The target is a YfcL family protein.

Target sequence: MLSEYESYLLDKIDSRVEHATDDELFAGGYLQGHITLAIAELEQENNMQLEALRARVEESIKKAIKAGELSPPDQVLVLSTWNDLVNSIN

Starting nanobody, numbered sequentially along its chain: EVQVVESGGGLVQPGGSLRLSCAASGFTSSYILLYMAWYRQAPGNQHERVAIILRNGKTKYPDSVKGRFTISRDNAKNTGYLQMNSLKSEDTAVYYCARLEHDRELGKRYLYWGQGTQVTVSS

Co-folded model of the target and the binder:
């Protein structure tokens, strides 16, 4: 189940690249790292829930923000991009 | 200071091949490469992206060069490459390497460009 979510999310990011702006390329590349990390952690915990994935990626991004990894505009960009991606899973 | 330098351009006959290099230096450990791309610009035209390699290693090409151009990178050397085969006169342009880097320590991203290398395809 998580591997299907990962494949969908990463394929969606990759499919946007041909016409992506620099912002979209940044957000996609940045999010790929957080998504992959979150899925690896949840697999070790044997937790296959979509809501767990949503929460773990958001938590991972919030830690990065606290560490100063993103400017204020990039924080908005990354979080909105994540919400659009994860909400497209139905 | 970060520097990006292209090399490998030159004069070649139609049907020939060239391999461009994009050497980058000056990064600290806080930088992560998000993508590298090759652009070209002929006089009087807008620049065109002809290849991109993403952080996860996947590559994309426009139809005008698909099957003829191959982008690659060697992360250990901070160097990227564009292999150009079956060159045509319409490939004549200045070719630029671009790198999008994320400095996680400063929370900033930077788009670095080289000075360009001329490719001329002429019979």
């Amino acid at each position: 189940m998580l591997s299907e979510y990962e494949s969908y999310l990463l394929d969606k990011i990759d499919s946007r690249v041909e016409h992506a702006t620099d912002d979209e390329l940044f957000a996609g590349g940045y999010l790929q790292g957080h998504i992959t990390l979150a899925i690896a952690e949840l697999e070790q915990e044997n937790n296959m829930q979509l809501e767990a994935l949503r929460a773990r990626v958001e938590e991972s991004i919030k830690k990065a923000i606290k560490a100063g990894e993103l400017s204020p505009p990039d924080q908005v960009l990354v979080l909105s991009t994540w919400n659009d991606l994860v909400n497209s899973i139905n | 200071e970060v520097q990006v330098v292209e090399s490998g351009g030159g004069l070649v006959q139609p049907g020939g091949s060239l391999r461009l290099s994009c050497a980058a230096s000056g990064f600290t450990s806080s930088y992560i490469l998000l993508y590298m791309a090759w652009y070209r610009q002929a006089p009087g035209n807008q620049h065109e992206r002809v290849a991109i390699i993403l952080r996860n290693g996947k590559t994309k090409y426009p139809d005008s060069v698909k099957g003829r151009f191959t982008i690659s990178r060697d992360n250990a050397k901070n160097t990227g490459y564009l292999q150009m085969n079956s060159l045509k006169s319409e490939d004549t342009a200045v070719y630029y390497c671009a790198r999008l880097e994320h400095d996680r320590e400063l929370g900033k991203r930077y788009l670095y460009w080289g000075q360009g290398t001329q490719v001329t395809v002429s019979s």

Every structure and binding effect here is computed, not measured.

## Round 1: E105D

What happens when E105D shortens an acidic side chain in the binder's CDR3? Predicted affinity stays about the same, and the starting design remains the parent. Glutamate and aspartate both only graze the target's Gly68, so there is probably little interaction for the shorter side chain to lose.

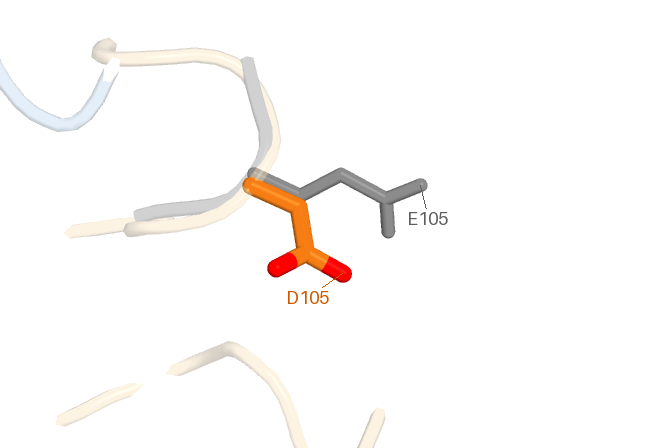
E105D, with the old side chain gray and the new one orange; target residues, blue in the close-ups, are too distant to appear here. Here and below, any dashes link polar atoms that lie close in one sampled model; a bond that most other predictions lack is treated as absent in the text.

## Round 2: L54W

How does CDR2 respond to the larger, aromatic side chain of L54W? The mutation is expected to enhance affinity, and this design becomes the parent.

Leu54 rests against the target's Val17 alone. Trp54 keeps that contact, reaches Leu25, Gly29 and Gln32, and hydrogen-bonds to Asp14. An indole plausibly suits this helical surface because it combines a broad nonpolar face with an NH donor, and glycine leaves room for a ring.

Elsewhere, binder Leu34 gains packing against target Tyr30, and binder Asn56 a hydrogen bond to target Gln32. In exchange, the binder's Arg49 and Arg55 each lose a hydrogen bond to the target backbone, and its Ile52 leaves target Leu25.

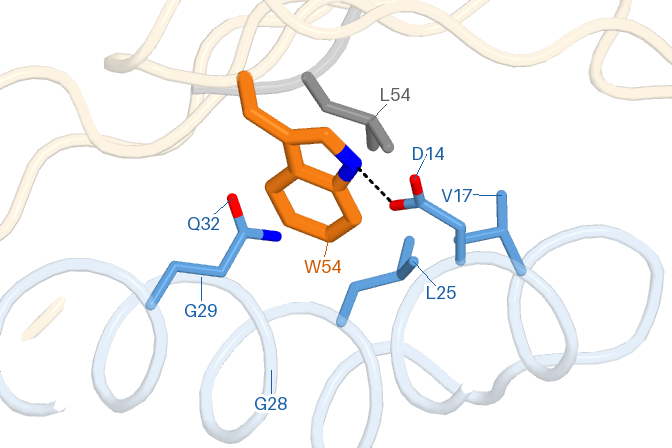
L54W beside target residues Asp14, Val17, Leu25, Gly29 and Gln32.

## Round 3: S29F

What does S29F do by replacing a small polar residue in CDR1 with a phenyl ring? It brings a predicted gain and is carried forward. Neither serine nor phenylalanine touches the target consistently, so the contacts do not explain the improvement.

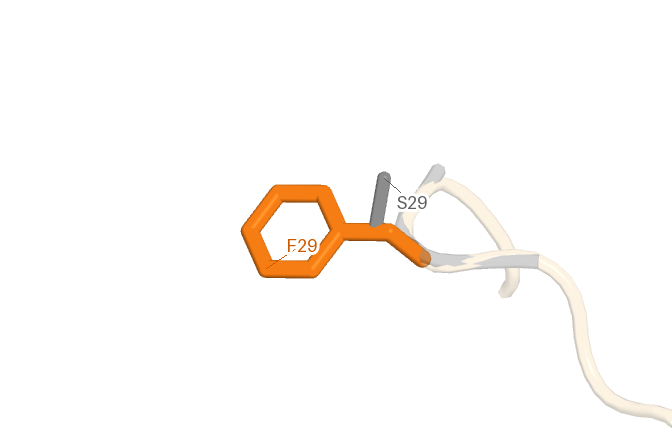
S29F, with no target residue near enough to show.

## Round 4: R104W

Suppose R104W trades a positive charge in CDR3 for an indole: what follows? The design is predicted to bind far worse, so the parent keeps Arg104. Both side chains lie against the target's Glu69. Arginine is a natural neighbor for an acid, but the modelled contact is packing with no salt bridge, and its persistence leaves the loss unexplained.

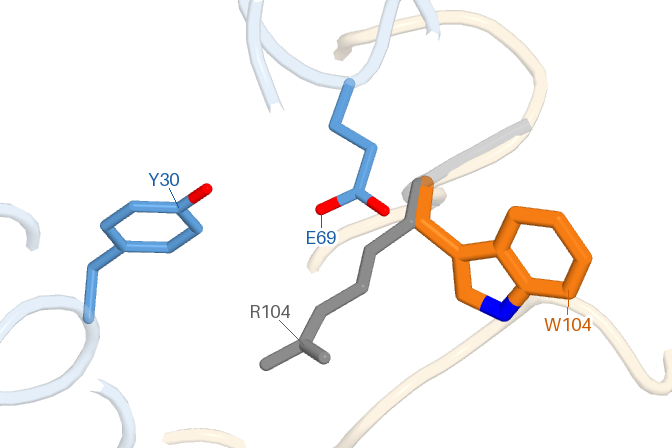
R104W with the target's Tyr30 and Glu69.

## Round 5: W54L

With Phe29 in place, what comes of restoring the original CDR2 leucine through W54L? The result is a large predicted loss, and Trp54 stays.

Leucine touches the target's Asp14 and Val17, but its side chain cannot donate a hydrogen bond and does not reach Leu25, Gly29 or Gln32. The binder's Leu34, Arg49 and Asn56 also lose contacts, suggesting that tryptophan helps seat the surrounding interface.

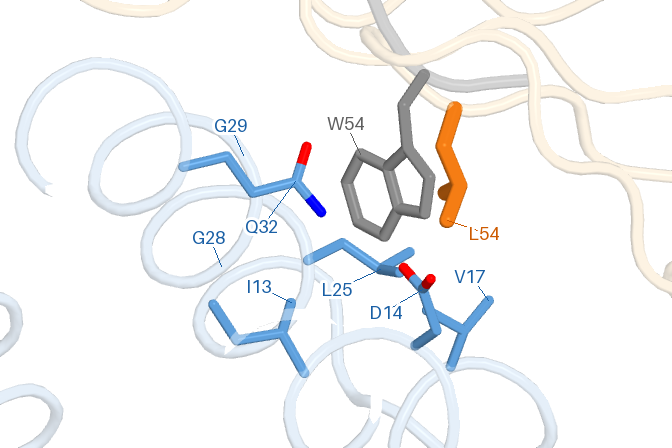
W54L among target residues including Asp14, Val17, Leu25 and Gln32.

## Round 6: R104T

How does a small, neutral side chain fare in CDR3, as in R104T? It is expected to reduce affinity and is not kept. Threonine still meets the target's Glu69, as arginine does. Binder Leu34 loses target Tyr30, while binder Lys58 and Arg109 each gain a contact. These mixed changes offer no clear cause.

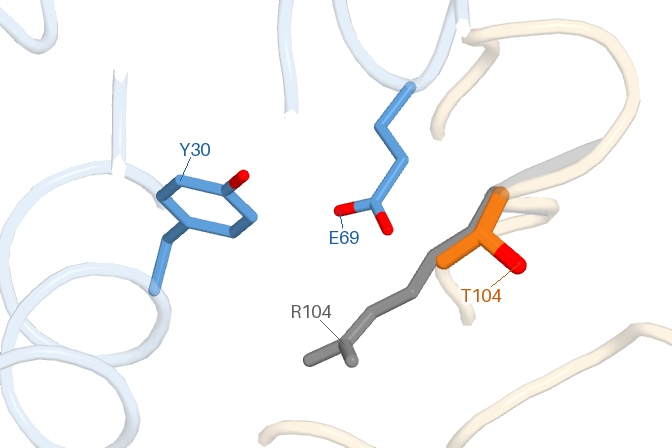
R104T near target Tyr30 and Glu69.

## Round 7: K60I

What if K60I swaps a flexible, charged side chain in CDR2 for a branched hydrocarbon? This design is predicted to bind far better and takes over as the parent.

In the preceding parent, Lys60 packs against the target's Val17 only; Ile60 covers both Val17 and Asp14. Isoleucine probably fits the nonpolar valine better and avoids the cost of partly burying a charge. No salt bridge is sacrificed, since it is the binder's Lys58 that pairs with target Asp11 and Asp14.

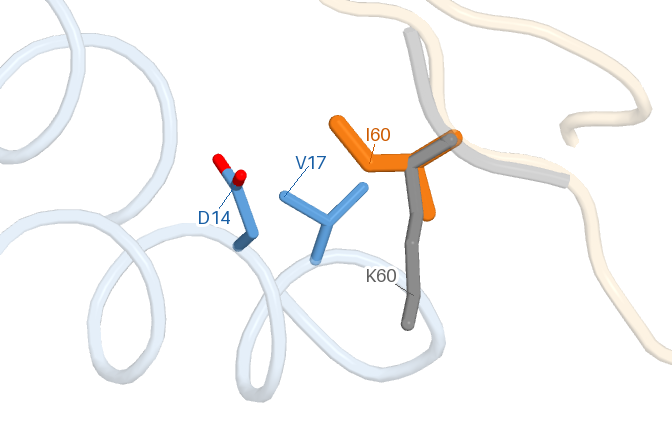
K60I alongside the target's Asp14 and Val17.

## Round 8: W54L

How does W54L play out now that CDR2 also carries Ile60? By the model, the variant is much less likely to bind, and the parent stands.

Of tryptophan's target partners, leucine retains only Val17, and the hydrogen bond to Asp14 disappears. Binder Leu34 and Arg49 lose contacts too, though Lys58 and Arg109 gain some. Ile60 apparently cannot stand in for the indole.

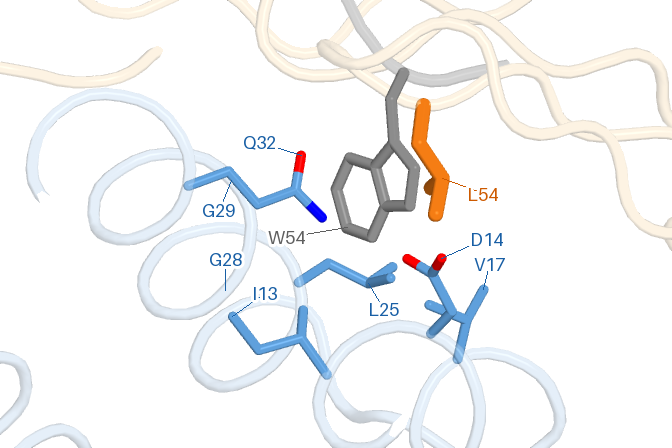
W54L with target residues including Asp14, Val17, Leu25 and Gly29.

## Round 9: L34V

What is the effect of trimming one carbon from CDR1 with L34V? Expected affinity barely moves, and Leu34 is retained. Valine holds on to the target's Phe26 and Gly29 but gives up Tyr30, which suggests that this last contact contributes little by itself.

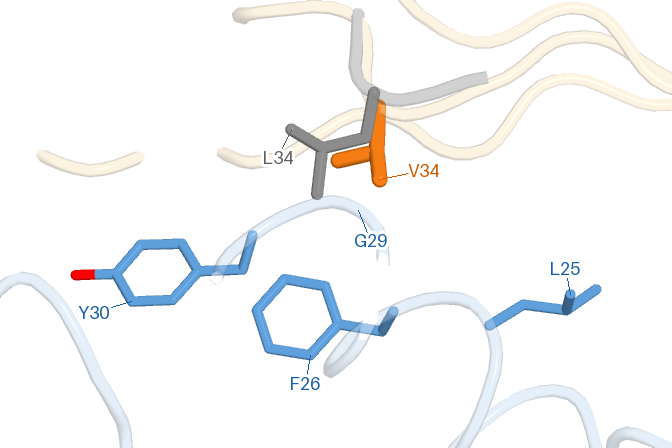
L34V beside target Leu25, Phe26, Gly29 and Tyr30.

## Round 10: G107V

What happens when G107V gives a CDR3 glycine a side chain? The mutation is expected to reduce affinity sharply and is dropped.

Gly107 makes backbone-to-backbone hydrogen bonds with Gly68 and Ser71 in a target loop. Valine replaces them with packing against that loop's Glu69, Leu70 and Ser71, while binder Leu34 loses target Gly29. Glycine's small size and flexibility probably let the two backbones meet in a way that a branched residue prevents.

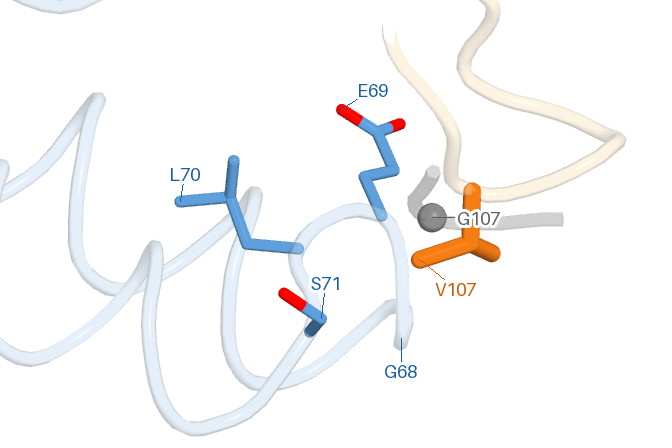
G107V at the target's Gly68, Glu69, Leu70 and Ser71.

## Round 11: Y35N

Where does Y35N lead, exchanging a CDR1 ring for a short amide? It leads to a predicted loss, so Tyr35 remains.

Tyrosine leans on the target's Leu25, which asparagine scarcely reaches. Binder Leu34 also loses target Gly29 and Tyr30, and binder Asn56 its bond to target Gln32, although binder Arg109 gains a hydrogen bond. The ring may support packing beyond its own contact.

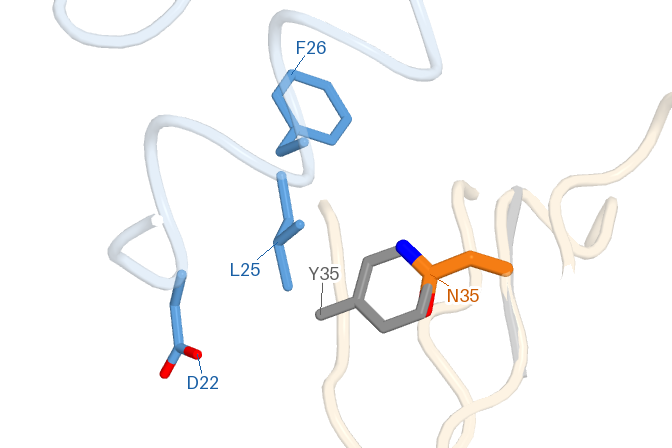
Y35N with target Asp22, Leu25 and Phe26.

## Round 12: L111K

What does an added positive charge in CDR3, through L111K, do? The design is predicted to bind about as well as the parent, which is retained. Leucine only brushes the target's Asp22, whereas lysine forms a salt bridge with it. The cost of drawing both charges away from water may cancel their attraction.

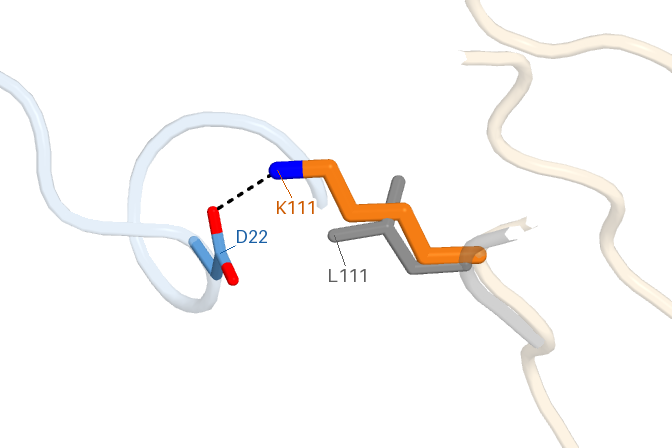
L111K next to the target's Asp22.

## Round 13: E105V

And what if E105V removes a negative charge from CDR3? There is no appreciable predicted change, and Glu105 stays. Valine, like glutamate, makes only glancing contact with target Gly68, while binder Lys58 adds packing against target Asp14. Taken with E105D, this suggests a peripheral position.

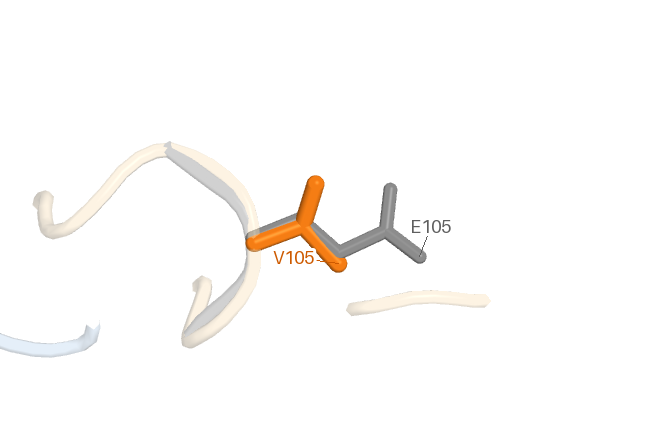
E105V, with no target residue close enough to draw.

## Round 14: R109Y

How does the binder fare when R109Y puts tyrosine in place of a CDR3 arginine? It is far less likely to bind, by the model, and the mutation is set aside.

Arg109 forms salt bridges with the target's Asp23 and Asp74 and packs against Asp23 and Phe26. Neutral tyrosine cannot pair charges in that way, a likely reason for the loss. The variant cannot be placed reliably on the target, however, so its contacts are unknown.

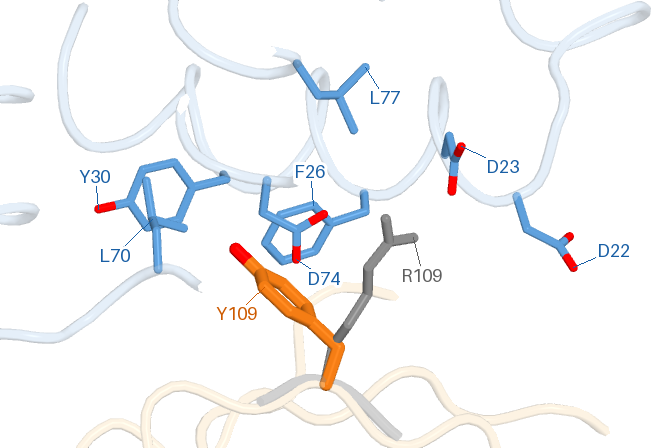
R109Y laid onto the parent's pose, with target residues including Asp23, Phe26 and Asp74.

## Round 15: H102Y

What comes of enlarging a CDR3 ring with H102Y? The variant is predicted to bind worse, leaving His102 in the parent.

Both rings contact the target's Phe26 and Tyr30 and hydrogen-bond to its Glu69 backbone. Tyrosine also reaches target Leu70, but binder Gly107 loses its backbone bond to target Gly68. The larger ring may nudge the loops apart, costing more than the extra packing returns.

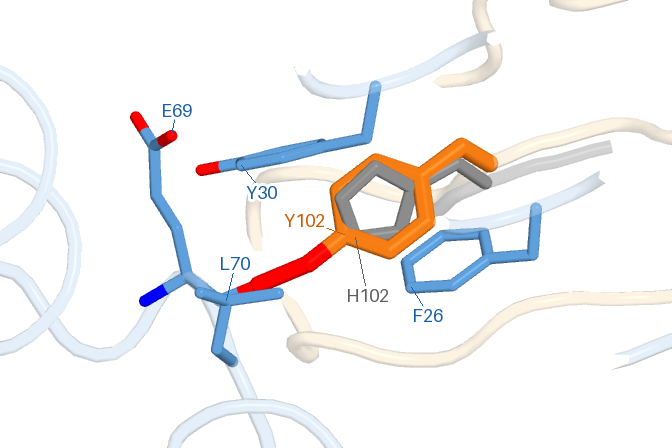
H102Y among target Phe26, Tyr30, Glu69 and Leu70.

## Round 16: W54N

What does W54N do by placing a small polar residue in CDR2? A large predicted loss follows, and tryptophan is kept.

Asparagine preserves the hydrogen bond to the target's Asp14 and the contact with Gln32, but loses Val17, Leu25 and Gly29. Other binder residues both gain and lose contacts. Since leucine offers some packing and asparagine the hydrogen bond, tryptophan's advantage probably lies in broad coverage, perhaps together with that bond.

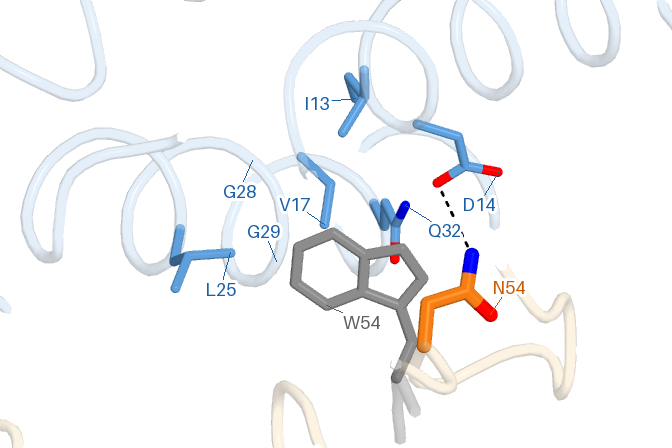
W54N with target residues including Asp14, Val17, Leu25, Gly29 and Gln32.

## Round 17: Y35H

How does a smaller ring in CDR1, from Y35H, compare? Predicted affinity is essentially level, and the parent is unchanged. Histidine maintains tyrosine's packing against target Leu25, though binder Leu34 loses target Gly29. Set beside Y35N, this suggests that a ring reaching Leu25 matters more than tyrosine's hydroxyl.

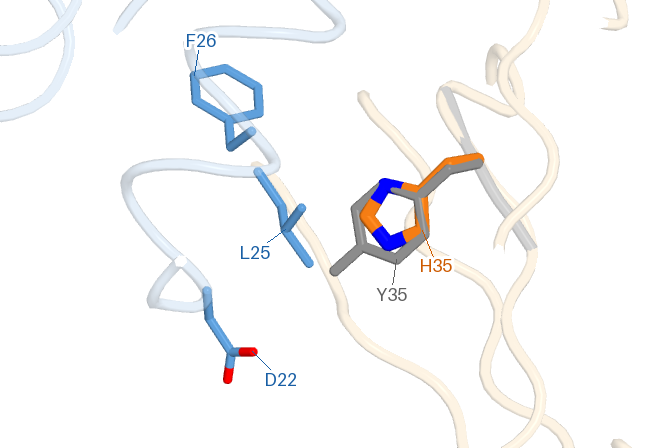
Y35H beside the target's Asp22, Leu25 and Phe26.

## Round 18: R104Y

What happens when R104Y brings a phenol ring into CDR3? Affinity is expected to hold about steady, and Arg104 stays. Tyrosine lies against target Glu69, just as arginine, tryptophan and threonine do. Positive charge therefore seems dispensable here, and the shared contact does not explain why these residues fare differently.

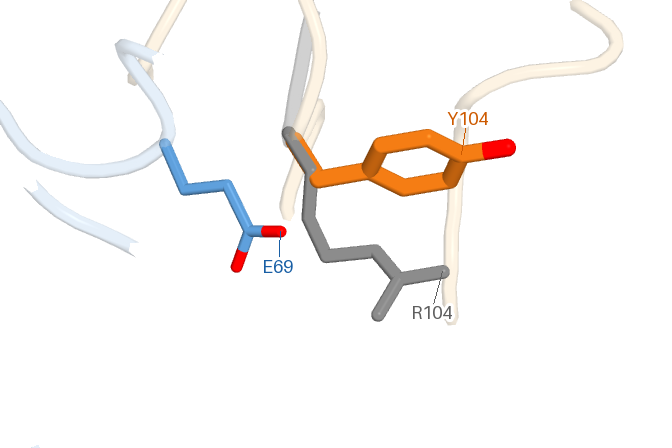
R104Y with target Glu69.

## What this target wants

The best design comes from round 7 and carries S29F, L54W and K60I. It is predicted to bind far better than the start, with a confidently modelled interface.

Final sequence: EVQVVESGGGLVQPGGSLRLSCAASGFTFSYILLYMAWYRQAPGNQHERVAIIWRNGKTIYPDSVKGRFTISRDNAKNTGYLQMNSLKSEDTAVYYCARLEHDRELGKRYLYWGQGTQVTVSS

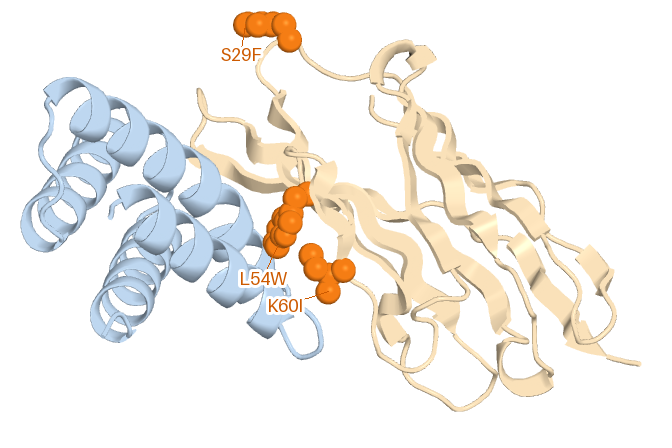
The final complex, with the target pale blue, the binder pale orange and side chains that differ from the start as orange spheres.

In CDR2, the predictions favor broad nonpolar packing around the target's Val17 and Leu25, with polar partners for the nearby acids. Binder Trp54 supplies both kinds of interaction, Ile60 adds compact packing, and Lys58 pairs with target Asp11 and Asp14.

In CDR3, they favor Arg109 to bridge target Asp23 and Asp74, Gly107 to pair with the target loop's backbone, and the modest ring of His102 against target Phe26 and Tyr30. In CDR1, they favor a ring at position 35, accept leucine or valine at 34, and prefer phenylalanine to serine at 29 for reasons the contacts do not reveal.

By the model, the binder mutations to avoid are those that shrink Trp54, add bulk at Gly107 or His102, remove the ring at 35 or the charge at 109, or put tryptophan or threonine at 104. Those tried at 105 and 111 make little predicted difference, even when they add a salt bridge.